Interviewer: The target is ureidoglycolate lyase from Oceanospirillaceae: MSQAPNRMPLIPRPLTREAFAPFGDVIETAGRDHFTINDGYAERFHDLANIDLAEQNGRTLLSIFRARPRPRPIVITMMERHPLSSQAFIPLYSVPFLVLVAPAGAEPTLENLTLFRTNGRQGVNFARGVWHFPLLVEQENQEFLIVDRGGPEKNCDLFYFEGVLGEIPAAT

The starting design is a 63-residue minibinder: MTDEEVARKILSLTSEEMAAFRAYANVYYYYQRDLINGYEAPLTEEEERILKEYDEKFRSIVE

Predicted complex (target, then binder):
């Protein structure tokens, strides 16, 4: 019996608000409405994300994730979701990163996985219940401000794939 | 373990083992989160049974 890999390659596409709209918000300034404040010394890009943390008296947490790249190829063995809240990832450095999602509701499938690459000036906010893969970075020591829910309630569901798995191949 | 090594272990599971693994992984996640974050959310009897029965077999896959 030959050892055939049971893998489907995932190819990133550029992150845009339009393409990401089913999954949540893109936190960015390019092309966004804004107005001057503070006597003209600042611009406010208002209301970029729907932060949704209050279910069952959840409190807001601010955390920093310092991440490193996974060894390539990255095999998509699982996805997670947060049924009680949104979760925002805001890069502290202007460096691109990867975002892998599937629609909220039903269990994720290979066919409904979408892989995005950010342009180095974008954060994301996952809407409540959207399936996502843990934070994926392409360089060492990338840091993110995380805005998510605190509370004792169960707020992370894990789904492990079987059969054919998605993979993110070695970068070129 | 690398993602490839984890994938190989998961793909070697029978259907019955896979169902047990999925249950174990979700229970392990909450146990680990609560321990780290200091939440007092005791395991149910079923959750304790799942950990006791499967921890030796599955822990390395989710660590």

Where do they meet?

Designer: The binder's second helix lies along the target strand from Asp157 to Tyr160 and its flanking loops, while the first helix reaches target Arg70, Val75 and Thr77. All structures and outcomes here are computed predictions, and none has been measured.

Interviewer: What does Y24F, in the binder's second helix, do?

Designer: It is predicted to destabilize the complex greatly. Binder Tyr24 has no lasting target contact, yet removing its hydroxyl leaves no reliable binding pose. The contacts don't explain this.

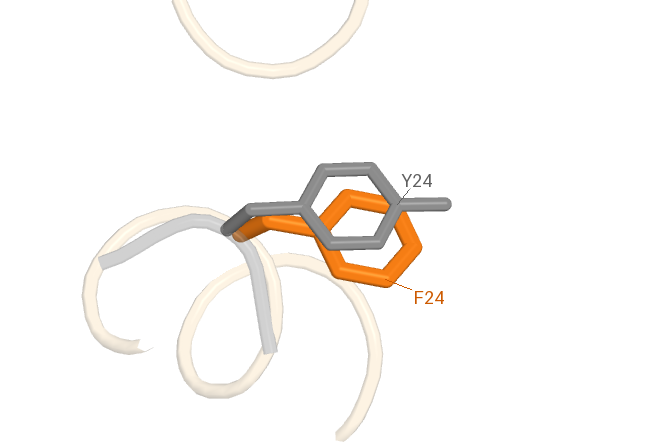
Y24F overlaid on the earlier pose, with the old side chain gray and the new orange; target residues, blue in other close-ups, are too distant to appear. Throughout, dashed lines are the polar contacts of just the one model drawn; the text counts only contacts that most of the models share.

Interviewer: And F21L/A23P, in the same helix?

Designer: The pair comes out far behind in the prediction, with no dependable pose. Binder Phe21 originally rests against target Tyr160, while Ala23 has no steady partner. Losing the ring could matter, as could a helix-breaking proline, but their effects can't be separated.

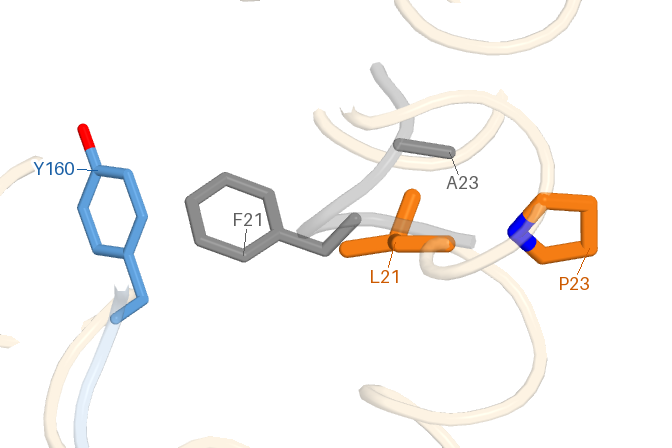
F21L/A23P overlaid on the earlier pose, with target Tyr160.

Interviewer: What about A7K, in the first helix?

Designer: It is predicted to be strongly deleterious, leaving the binder's placement uncertain. Binder Ala7 sits against target Val75, where a long, charged lysine probably doesn't fit.

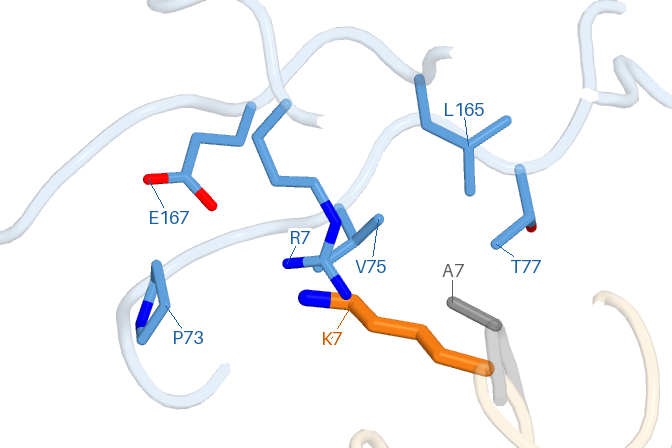
A7K overlaid on the earlier pose, with target Pro73, Val75, Thr77 and Leu165.

Interviewer: How does M18I/N26W fare in the second helix?

Designer: It is predicted to weaken binding sharply. Binder Met18 normally touches target Tyr160 and Glu162, and Asn26 hydrogen-bonds to the backbone of target Leu158. The variant has no convincing pose; either the branched isoleucine or the bulky tryptophan could be responsible.

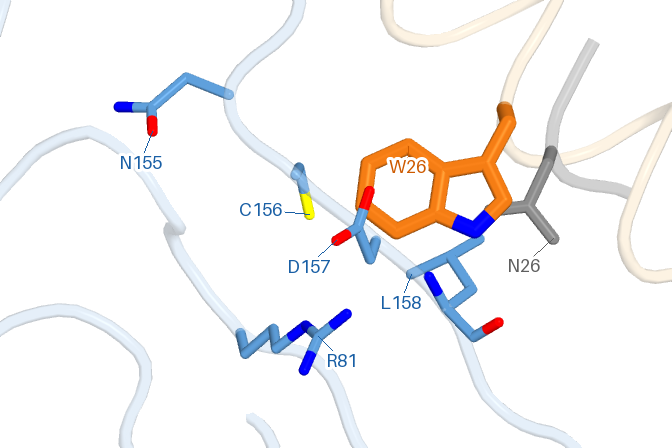
N26W overlaid on the earlier pose, with target Cys156, Asp157 and Leu158.

Interviewer: And Y39E, in the loop after that helix?

Designer: It is predicted to be neutral, so the starting design remains the running best. Binder Tyr39 lies against target Gly151 and Pro152 and hydrogen-bonds to the glycine's backbone. Glutamate only grazes target Arg59 and Gly151, and binder Arg33 loses its backbone bonds too, suggesting these loop contacts are dispensable.

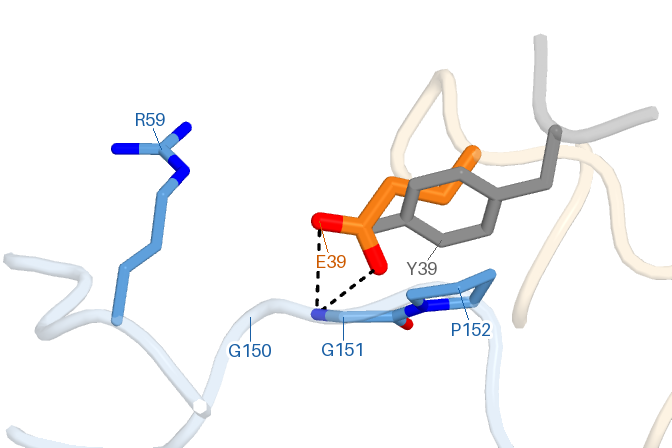
Y39E with target Arg59, Gly151 and Pro152.

Interviewer: What happens with D3L, early in the first helix?

Designer: A large destabilization is predicted, with no reliable pose. Binder Asp3 forms a salt bridge with target Arg70 and touches Val75. Leucine cannot pair with that charge, which likely explains the loss.

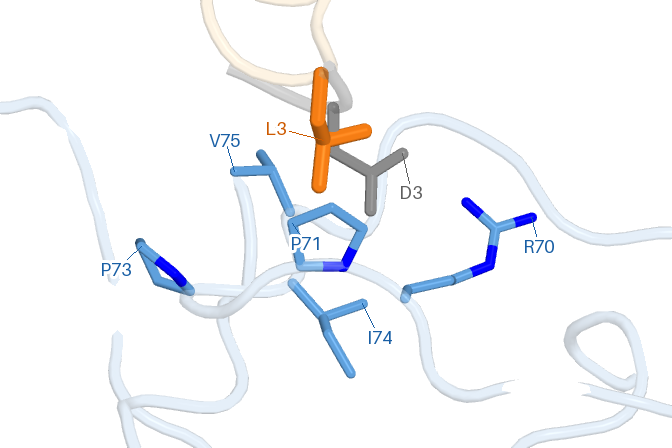
D3L overlaid on the earlier pose, with target Arg70, Ile74 and Val75.

Interviewer: And F21V, in the second helix?

Designer: It falls far behind in the prediction, and the binder cannot be placed with confidence. Valine is probably too short to replace the ring of binder Phe21 against target Tyr160, and it suits helices less well.

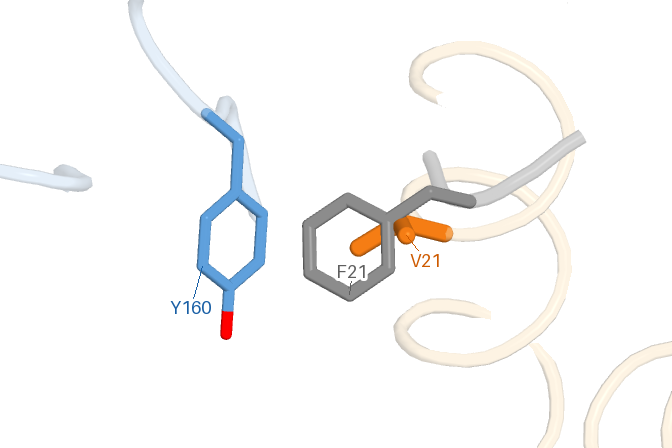
F21V overlaid on the earlier pose, with target Tyr160.

Interviewer: What does R33Q do, near that helix's end?

Designer: It is predicted to be beneficial and becomes the running best. Binder Arg33 bonds to the backbone of target Pro152 and Glu153, whereas glutamine makes no steady contact. Binder Tyr30 trades its contacts with target Asn155 and Cys156 for a backbone bond to Pro152, which binder Asp34 now touches too. The shorter, uncharged side chain may let its neighbors settle better.

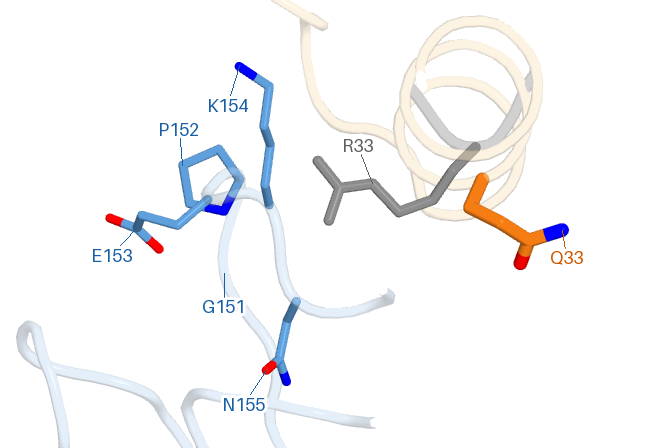
R33Q with target Pro152, Glu153 and Asn155.

Interviewer: And Y29N, one turn earlier?

Designer: This mutation is predicted to strengthen binding and is carried forward with R33Q. Binder Tyr29 leans on target Cys156 and Leu158; asparagine keeps the Leu158 contact and hydrogen-bonds to the Cys156 backbone. Binder Tyr30 now bonds to target Asp157, while it and Asp34 let go of target Pro152. A small amide seems well suited to this exposed backbone.

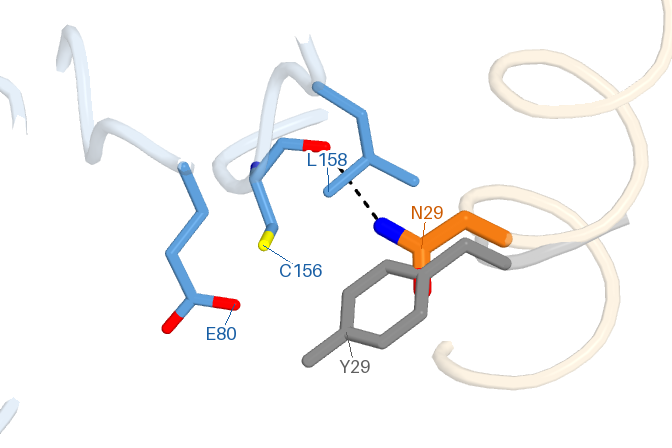
Y29N with target Glu80, Cys156 and Leu158.

Interviewer: How about L13F/Q33M, in the first loop and second helix?

Designer: The pair is predicted to be neutral and isn't kept. Binder position 13 has no steady target contact with either side chain, and methionine loses only Gln33's faint brush with target Cys156. Elsewhere, binder Val6 replaces Ile10 against target Thr77, and binder Leu11 leaves target Leu165.

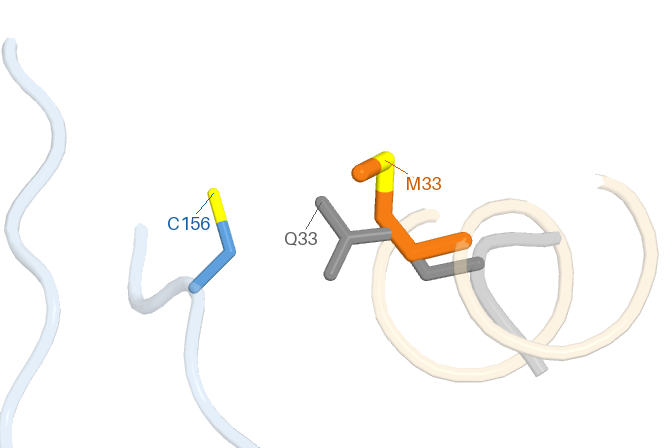
Q33M with target Cys156.

Interviewer: What comes of the round with N26W/Y39V?

Designer: It comes out behind the running best in the prediction. Binder Trp26 touches target Asp157 but gives up the Leu158 backbone bond, and Val39 keeps target Pro152 while losing Gly151. Binder Tyr30 and Gln33 gain backbone bonds, but packing around target Tyr160 and Glu162 thins. Neither mutation can be blamed alone.

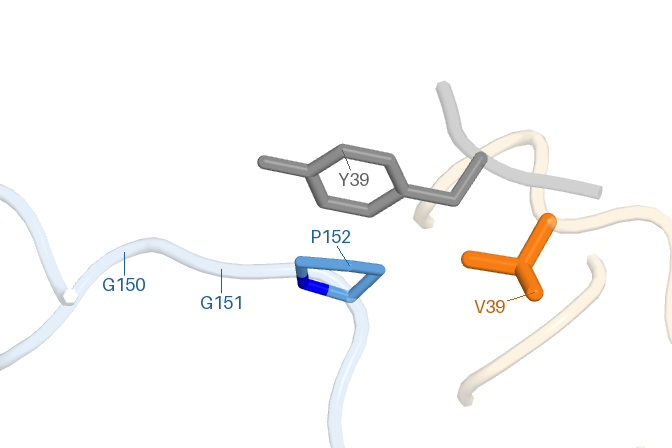
Y39V with target Gly150, Gly151 and Pro152.

Interviewer: And R22H, in the second helix?

Designer: It is predicted to weaken binding. Like binder Arg22, histidine touches target Tyr160 and bonds to its backbone, but it loses the Phe159 contact and the salt bridge to Glu162. Arginine's reach and charge probably both help.

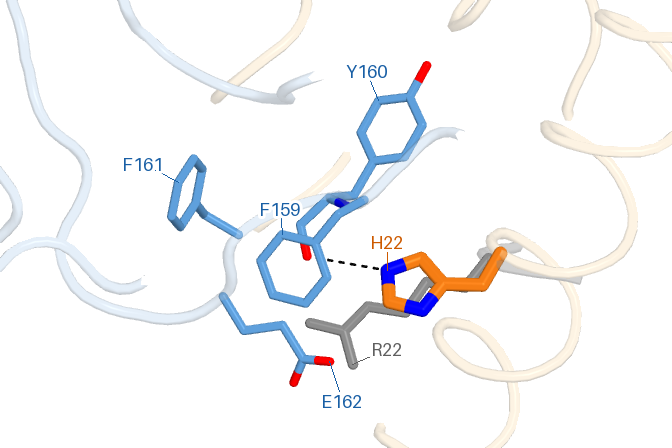
R22H with target Phe159, Tyr160 and Glu162.

Interviewer: What about Y30V, farther along?

Designer: The prediction puts it far behind. Binder Tyr30 lies against target Lys154 and Cys156 and hydrogen-bonds to Asp157. Valine retains only Lys154, apparently lacking the length and polar tip to span this patch.

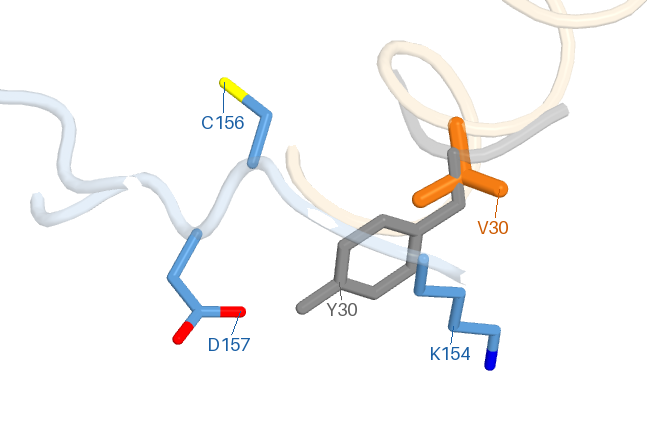
Y30V with target Lys154, Cys156 and Asp157.

Interviewer: And N26V, mid-helix?

Designer: It is predicted to destabilize the complex severely. Valine's side chain cannot make binder Asn26's bond to the target Leu158 backbone, and it finds no other steady contact. Binder Arg22 also loses packing against target Phe159 and Tyr160, and Tyr30 its bond to target Asp157, so Asn26 may hold the helix in register.

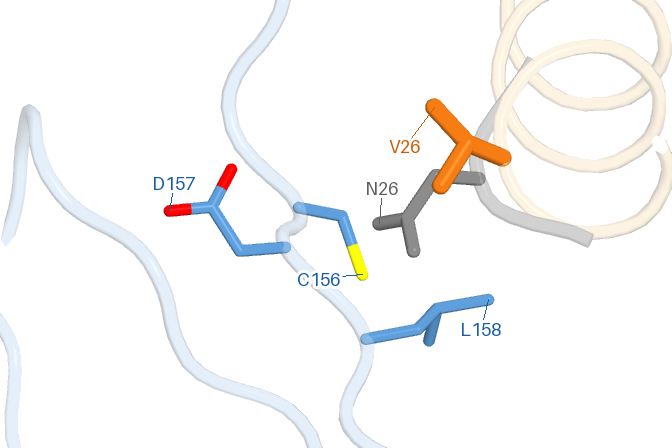
N26V with target Cys156, Asp157 and Leu158.

Interviewer: How does the neighboring A25T do?

Designer: It is predicted to be highly deleterious. Threonine touches target Tyr160 as binder Ala25 does, but binder Arg22 no longer packs there. The branched side chain may crowd a snug spot.

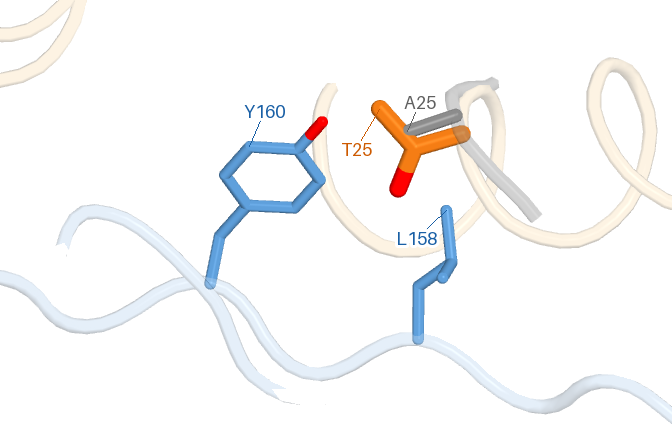
A25T with target Leu158 and Tyr160.

Interviewer: And D55T, in the third helix?

Designer: It comes out level in the prediction and isn't kept. Neither side chain at binder position 55 makes lasting contact with the target.

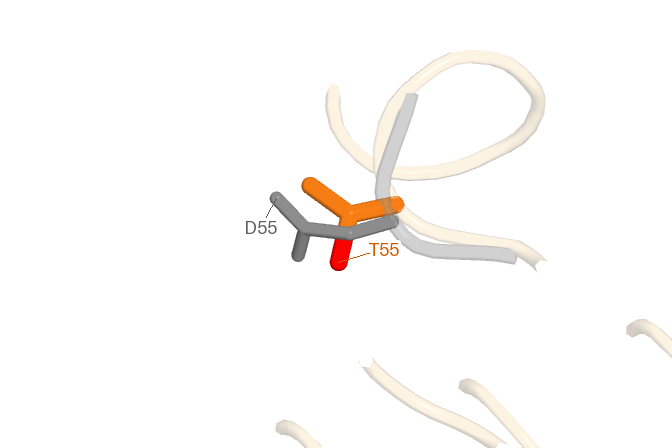
D55T, with no target residue near enough to draw.

Interviewer: What does F21Y do, back in the second helix?

Designer: It is predicted to be deleterious. The ring still meets target Tyr160, but binder Ile10 loses target Thr77. The added hydroxyl may disturb nearby packing.

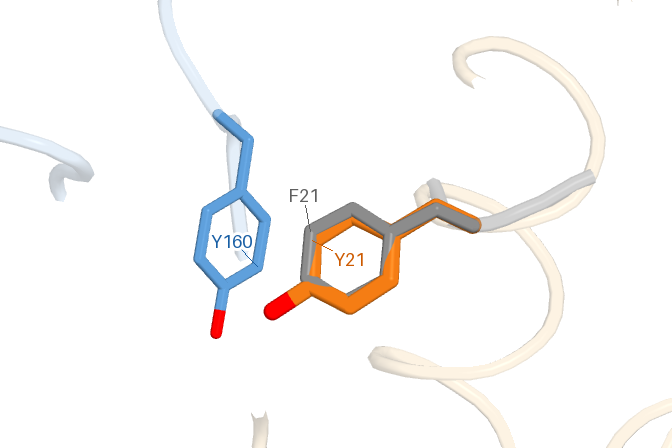
F21Y with target Tyr160.

Interviewer: And I10L/L11A, in the first helix?

Designer: Together they are predicted to stabilize the complex, giving a new running best. Binder Leu10 keeps isoleucine's contact with target Tyr160, while Val6 takes over at target Thr77. Alanine drops binder Leu11's contacts with target Glu162, Gly163 and Leu165, but binder Arg22 gains packing against Glu162, and Asp34 against target Pro152. The helices may seat better, though neither mutation can be credited alone.

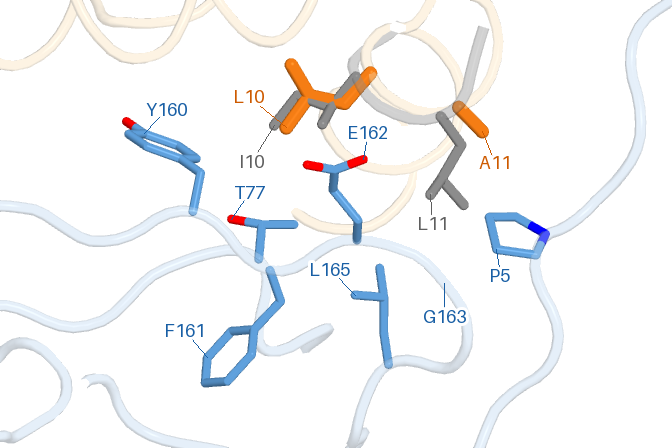
I10L/L11A with target Thr77, Tyr160, Glu162 and Leu165.

Interviewer: Which design is best overall?

Designer: The one carrying I10L/L11A/Y29N/R33Q, which comes out far ahead of the start and has a confidently predicted interface: MTDEEVARKLASLTSEEMAAFRAYANVYNYYQQDLINGYEAPLTEEEERILKEYDEKFRSIVE

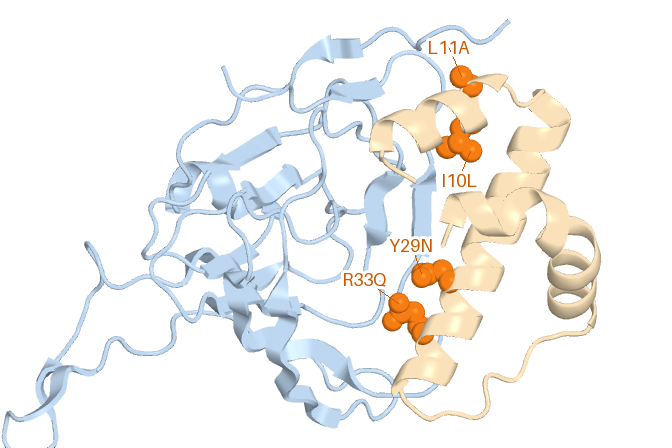
The final complex, with the target pale blue, the binder pale orange and side chains that differ from the start as orange spheres.

Interviewer: So what does this target want from a binder?

Designer: The predictions favor close nonpolar packing around target Tyr160, with phenylalanine at binder position 21 and a small alanine at 25, joined by Leu10 and Met18. They favor hydrogen bonds to the target backbone, from binder Arg22 to Tyr160, Asn26 to Leu158 and Asn29 to Cys156, with binder Tyr30 reaching target Asp157. They also favor charge pairs, binder Asp3 with target Arg70 and binder Arg22 with target Glu162.

They argue against a long, charged residue at binder position 7, branching at 25, valine at 26 or 30, shrinking or hydroxylating Phe21, and removing either charge pair. Tyr24 is worth keeping, although its role is unexplained. Positions 39 and 55 tolerate the single mutations tried, and position 33 does better in the predictions with an uncharged side chain than with arginine, despite touching the target less.